# Side-chain requirements for a nanobody against an OmdA domain protein

An acidic protein surface poses a particular chemical problem. Its carboxylates are well solvated, so a binder must compensate for the water it displaces, while also fitting any nonpolar groups between them. The site studied here, a helix and its neighbouring loops on an OmdA domain containing protein from Actinomycetes, mixed acidic, aliphatic and aromatic side chains. All structures and binding outcomes below were computed predictions, and none was measured in an assay.

Target sequence, possibly a single domain of the protein: MEYLDLADRDEWEAWLAAHPGERSVWLRIGKERSPEGRLRIGPALEAALCFGWIDGHRKALDGDSFLQRYSPRTKRSPWSRRNRGIAEALVAAGRMRPAGLAEIERAKAEGRWPDAA

Starting nanobody (VHH) sequence: QVQLVESGGGSVQAGGSLRLSCAASGKTDIIFAVGWFRQAPGKEREGVAALRKVKGRTYYADSVKGRFTVSLDNAKNTVYLQMNSLKPEDTALYYCAASERWTRPTLNPDEYDYWGQGTQVTVSA

Co-folded model of the target and the binder:
Amino acid sequence: MEYLDLADRDEWEAWLAAHPGERSVWLRIGKERSPEGRLRIGPALEAALCFGWIDGHRKALDGDSFLQRYSPRTKRSPWSRRNRGIAEALVAAGRMRPAGLAEIERAKAEGRWPDAA
Amino acid sequence: QVQLVESGGGSVQAGGSLRLSCAASGKTDIIFAVGWFRQAPGKEREGVAALRKVKGRTYYADSVKGRFTVSLDNAKNTVYLQMNSLKPEDTALYYCAASERWTRPTLNPDEYDYWGQGTQVTVSA
Repeated sequence: MEYLDLADRDEWEAWLAAHPGERSVWLRIGKERSPEGRLRIGPALEAALCFGWIDGHRKALDGDSFLQRYSPRTKRSPWSRRNRGIAEALVAAGRMRPAGLAEIERAKAEGRWPDAA
Repeated sequence: QVQLVESGGGSVQAGGSLRLSCAASGKTDIIFAVGWFRQAPGKEREGVAALRKVKGRTYYADSVKGRFTVSLDNAKNTVYLQMNSLKPEDTALYYCAASERWTRPTLNPDEYDYWGQGTQVTVSA
């Protein structure tokens, strides 16, 4: 099974920017207690959301990492409470990118962004 | 397509320094990583140093750590290998290589897609 084994978030963001037409990819993610620095799940998810991508299935890989699937959002892609919270924080911090904003706007326009109340 | 042209090879005495250059041309924006490899007569090609372009992360063979430095000049699309404290065992044909693959291309030549023709480095005792 093919997967990306990237050194850090900057490489993941560069990949996302260069592959807007890709269908999906598996990304190697370091476990929380890994002693060596690896791309972690939090930064990976934030970058994916910025580019209008969504996290999917997860698979075991080895003792210090796992595989996380990412794909571009479609109109059927859910907006979980967790992902909405992260996305809203990214917007408030001025860190959300145009592709991610477009997905948020599409979700709101299609009634897929629940109101806080 | 990417073309790579090495220069800067030559002869030096042990303890000396050389700087190799590798000029990249063509569709250089697809390059993810660059590396330097070497091959001495009768030996397999081995990785010397590599640099991943996005953040400039570098990797070195144990035999050259602390003596060699790989760097990139993005404005000139040129990769350098600064070789200090040279030893006779560093004598080899040095190749520049580039990869468009988004894996962890390190010092494994099988991960590199484009290759230069090489430049000779000879270190005399």

Residues were numbered sequentially along each chain, without an antibody numbering scheme. In the starting model, the binder's CDR1 placed F32 against target E11. From CDR2, R52, K55 and R57 formed salt bridges with target E11, D10 and D8, respectively, and V54 rested on the helix. From CDR3, W102 lay against target L6, A14, W15 and H19, and R104 against target D5. A script chose the mutations, and each trial was built on and compared with the best design so far.

## The CDR2 patch and the flanking loops

Trial 1 combined R52L in CDR2 with E100T and T106S in CDR3. Binder R52 had been paired with target E11, whereas E100 and T106 had no persistent target contact. In the presence of these mutations, predicted binding was enhanced, and they were carried forward. L52 only grazed E11, and the CDR3 replacements stayed off the target. Binder K55 took over the salt bridge to target D8 from R57, which also lost its packing against target A7. Binder D29 and F32 gained contacts with target A18 and L6, respectively. The bridge to E11 was therefore dispensable here, and removing E100 may have eased repulsion from the acidic site, although no mutation could be credited individually.

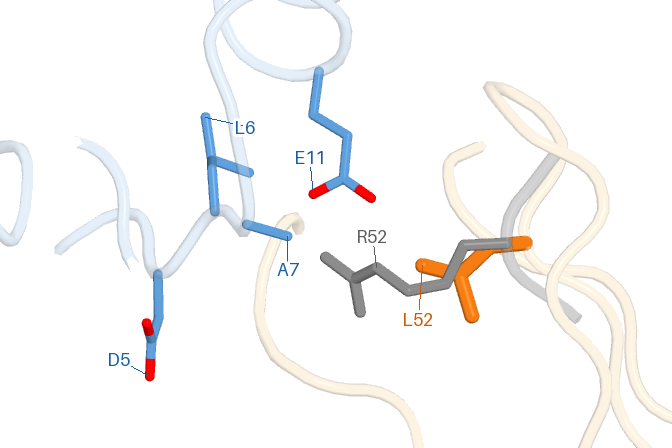
Binder R52L near target D5, L6, A7 and E11, with the old side chain in gray, the new one in orange and target residues in blue. Each close-up shows one of several predicted models, with close polar atoms joined by dashes; the text follows the consensus of the predictions, so the two can differ.

Trial 2 introduced D29G, L52T and R104Y. Binder D29, in CDR1, had rested against target A18, L52 had grazed target E11, and R104 had sat near the like-charged target R38. The predicted verdict was strongly detrimental, and the variant was dropped. It could not be placed on the target with confidence. Glycine may have loosened CDR1, or tyrosine may have fitted poorly, but the effects could not be separated.

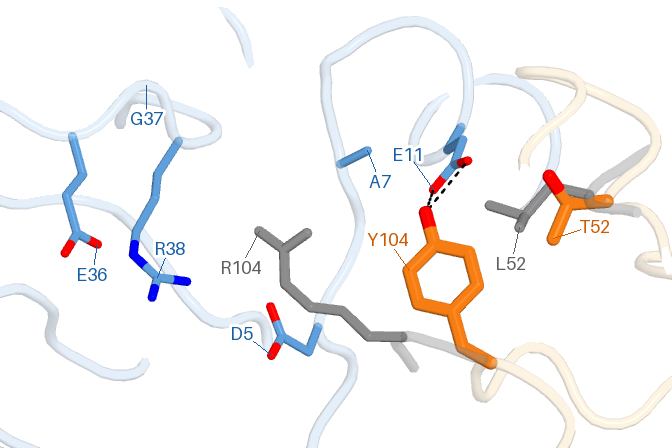
Binder R104Y and L52T with target D5, A7, E11, E36, G37 and R38.

Trial 3 tested S99N, at a CDR3 position with no lasting target contact. With this mutation, the nanobody was predicted to bind more strongly, and N99 was retained. The asparagine also stayed clear of the target, so the contacts did not explain the gain. An effect on the loop's own conformation was possible.

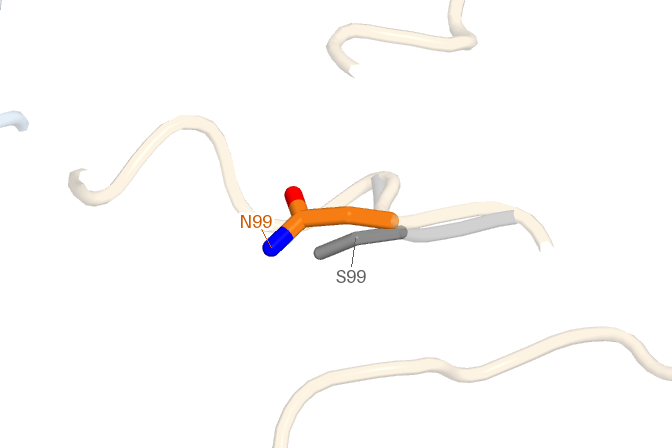
Binder S99N, with no target residue close enough to be drawn.

Trial 4 combined I30V, L52T and R57K. Each original residue had only brushed the target: I30 at A18 and H19, L52 at E11, and R57 at A7. Following these mutations, the target was predicted to be bound better than by the best design so far, and all three were kept. V30 and T52 preserved the light contacts, while K57 made no persistent one. Binder K55 shifted its packing from target D10 to D8 and E11, and binder R104 lost its packing against target D5 and a hydrogen bond to the target G37 backbone. Smaller side chains may have let the loops settle differently. The acceptance of T52 also suggested that it had not caused the loss in trial 2 by itself.

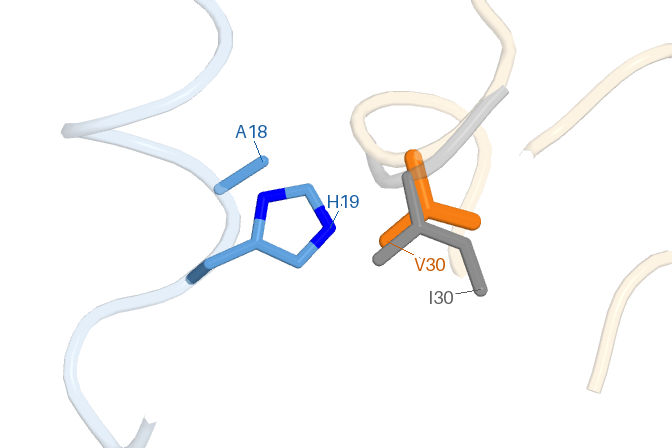
Binder I30V beside target A18 and H19.

Trial 5 introduced D29E, F32I and T52L. Binder D29 had contacted target A18, F32 in CDR1 had lain against target L6 and E11, and T52 had skimmed E11. In the presence of these mutations, predicted binding was greatly diminished, and they were discarded. No reliable binding arrangement emerged. Because leucine had already been accommodated at position 52, the CDR1 changes were the likelier cause, through either the longer acid or the loss of a flat aromatic ring.

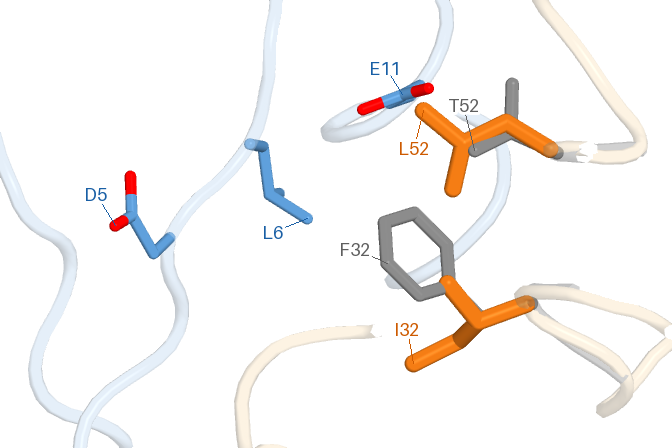
Binder F32I and T52L near target D5, L6 and E11, with the variant superimposed on the earlier design's pose.

## CDR3 against the helix face

Trial 6 tested W102F. Binder W102 had lain against target L6, A14, W15 and H19, and its backbone had hydrogen-bonded to that of target D5. The mutation was predicted to be strongly detrimental and was not kept. The model no longer settled on a trustworthy complex. Phenylalanine preserved aromaticity, but its single ring probably could not cover the surface spanned by the indole.

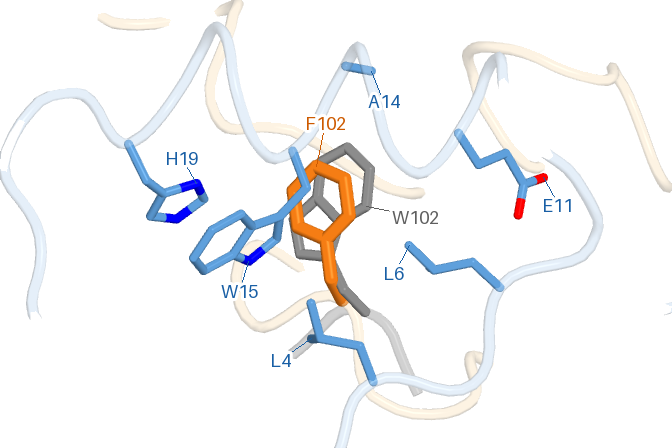
Binder W102F among target L4, L6, E11, A14, W15 and H19.

Trial 7 replaced the same tryptophan, which faced target L6, A14, W15 and H19, with glutamate (W102E). So modified, the nanobody was expected to bind far less strongly, and W102 was retained. The variant's position on the target was uncertain. Beyond losing the ring system, it would have put a carboxylate on a largely nonpolar patch near target E11, probably at an additional cost.

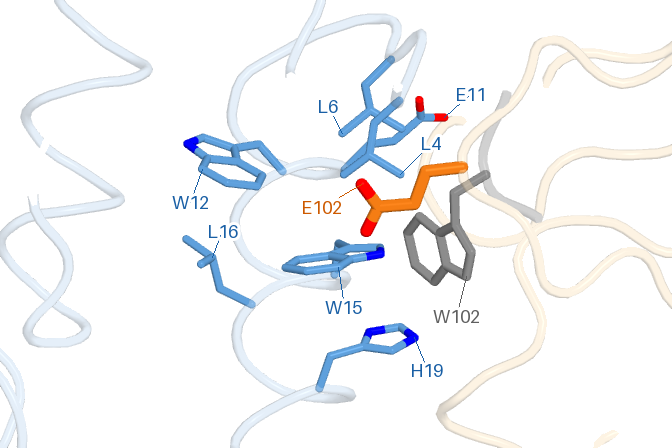
Binder W102E with target L4, L6, E11, W12, W15, L16 and H19, shown with the variant superimposed on the earlier design's pose.

Trial 8 presented an aliphatic side chain to that patch through W102L. Following this mutation, the target was predicted to be bound far worse than by the best design so far, which remained unchanged. Again, no dependable complex was obtained. Hydrophobicity alone appeared insufficient, and the size and flat shape of tryptophan offered an explanation consistent with all three replacements.

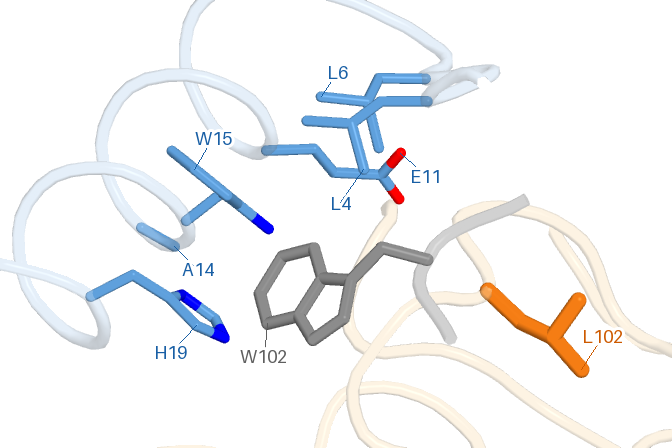
Binder W102L with target L4, L6, E11, A14, W15 and H19, shown with the variant superimposed on the earlier design's pose.

Trial 9 combined F32Y, W102F and R104G. Binder F32 had contacted target L6 and E11, W102 had covered the adjoining patch, and R104 had lightly touched target D5. With these mutations present, predicted binding was sharply diminished, and none was kept. The model could not dock the variant convincingly. W102F alone had produced such a loss, so the result showed only that the other mutations did not rescue it.

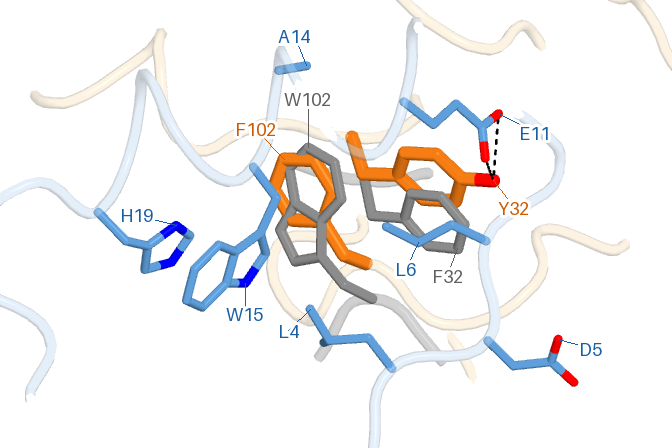
Binder W102F and F32Y with target L4, D5, L6, E11, A14, W15 and H19.

## The target's N-terminal loop and the CDR1 edge

Trial 10 tested T103R in CDR3, where threonine had only grazed target Y3 and D5. The predicted verdict was beneficial, and the mutation was carried forward. R103 lay against both residues and hydrogen-bonded to the Y3 backbone. Binder R104 gained a backbone-to-backbone hydrogen bond with target D5, although it also came near the positive target R38. Arginine's reach probably helped CDR3 engage this loop, and its charge suited the acidic surroundings.

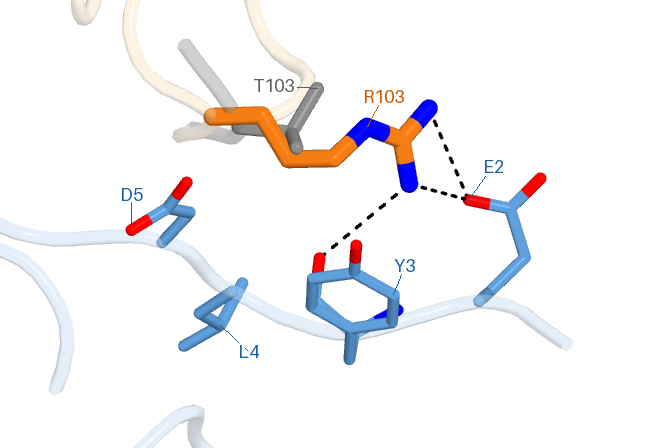
Binder T103R alongside target E2, Y3, L4 and D5.

Trial 11 introduced V30P, R103N and R104N. Binder V30 had brushed target A18 and H19, R103 had engaged target Y3 and D5, and R104 had bonded to the D5 backbone. Edited in this way, the nanobody was predicted to bind much less strongly, and the variant was set aside. N103 made only marginal contact with Y3 and D5, while N104 kept the backbone bond. P30 pressed against A18 and H19, and binder V54 gained contact with target A14, but binder D29 lost its contact with A18. Shortening residue 103 plausibly undid the preceding gain, although the loss of positive charge or a proline-induced shift of CDR1 could also have contributed.

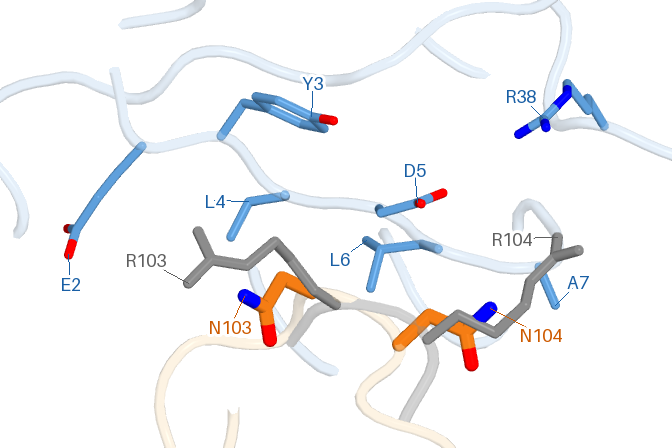
Binder R103N and R104N with target E2, Y3, L4, D5, L6, A7 and R38.

Trial 12 combined D29I, W102Y and R104K. Binder D29 had rested on target A18, W102 had covered target L6, A14, W15 and H19, and R104 had bonded to the target D5 backbone. Following these mutations, predicted binding was far worse than for the best design so far, and they were rejected. No credible placement was found. Given the earlier substitutions at position 102, the smaller tyrosine ring was the leading suspect, although it was not tested alone.

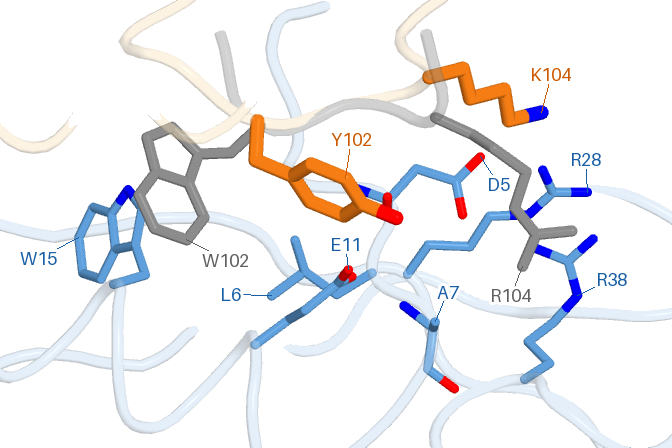
Binder W102Y and R104K with target D5, L6, A7, E11, W15, R28 and R38, shown with the variant superimposed on the earlier design's pose.

Trial 13 tested R104L alone, replacing the arginine that bonded through its backbone to target D5 and lay near target R38. In its presence, predicted binding appeared essentially unaffected, and R104 was kept. L104 had no persistent target contact. Relief of charge repulsion may have offset the lost hydrogen bond, or neither may have mattered much.

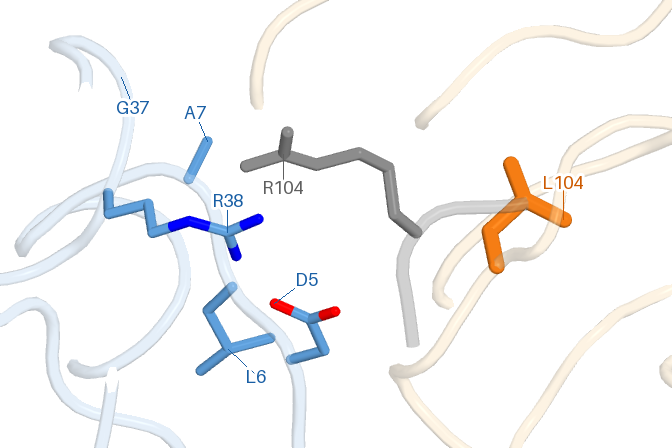
Binder R104L near target D5, L6, A7, G37 and R38.

Trial 14 tested V30T, at the CDR1 position that skimmed target A18 and H19. The change was predicted to be inconsequential and was not adopted. T30 made the same light contacts. Threonine resembles valine in shape, and this peripheral position was probably exposed enough to accept a hydroxyl group.

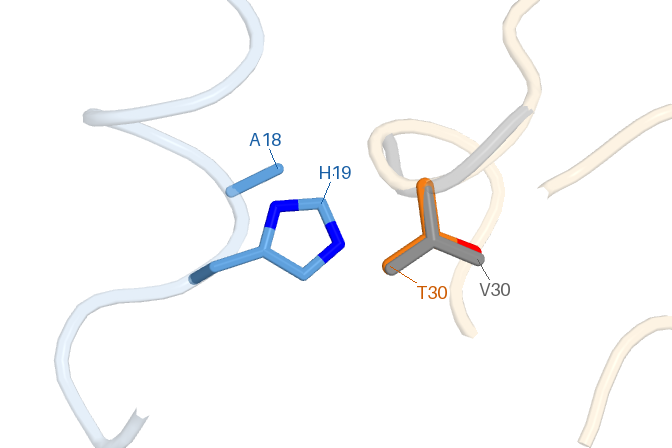
Binder V30T beside target A18 and H19.

Trial 15 tested R104H, again replacing the arginine near target D5 and R38. With this mutation, the nanobody was expected to bind about as strongly, and the best design so far stood. H104 only brushed D5, and binder R103 lost its hydrogen bond to the target Y3 backbone. That bond thus seemed dispensable, suggesting that R103 contributed at least partly through packing or charge.

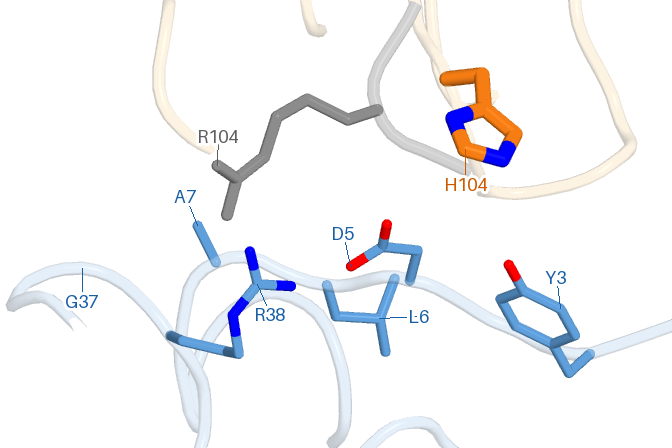
Binder R104H with target Y3, D5, L6, A7, G37 and R38.

## The assembled interface

The best design overall came from trial 10. It differed from the start by I30V, R52T, R57K, S99N, E100T, T103R and T106S. Its predicted binding was far better than that of the starting nanobody, and its interface was modelled with confidence.

Final sequence: QVQLVESGGGSVQAGGSLRLSCAASGKTDVIFAVGWFRQAPGKEREGVAALTKVKGKTYYADSVKGRFTVSLDNAKNTVYLQMNSLKPEDTALYYCAANTRWRRPSLNPDEYDYWGQGTQVTVSA

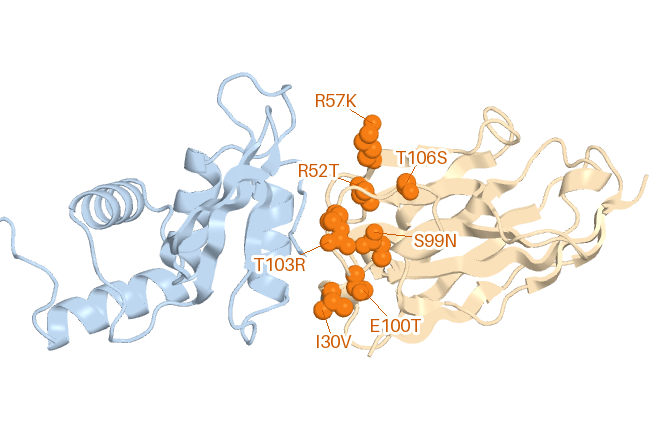
The whole final complex, with the target in pale blue, the binder in pale orange and side chains that differ from the start as orange spheres.

## What the target wants from a binder

The predictions most clearly favored tryptophan at binder position 102, spanning target L6, A14, W15 and H19. Next to it, they favored a long, basic side chain at 103, lying along target Y3 and D5. The modelled interface also relied on binder K55, whose amine bridged to target D8 and D10, and on V54, resting against target D10 and E11, though neither was varied. Binder F32 and D29 contacted target L6 and E11, and A18, respectively. Every variant altering them fared poorly, but always alongside other mutations, so preserving them was only a precaution.

The periphery was more permissive. Binder position 104 accepted arginine, leucine or histidine, position 30 accepted valine or threonine, and position 52 did not need a salt bridge. Asparagine was favored over serine at 99 without any direct contact. The predictions argued chiefly against replacing W102 with a smaller side chain, whether aromatic, aliphatic or acidic, and less decisively against shortening R103.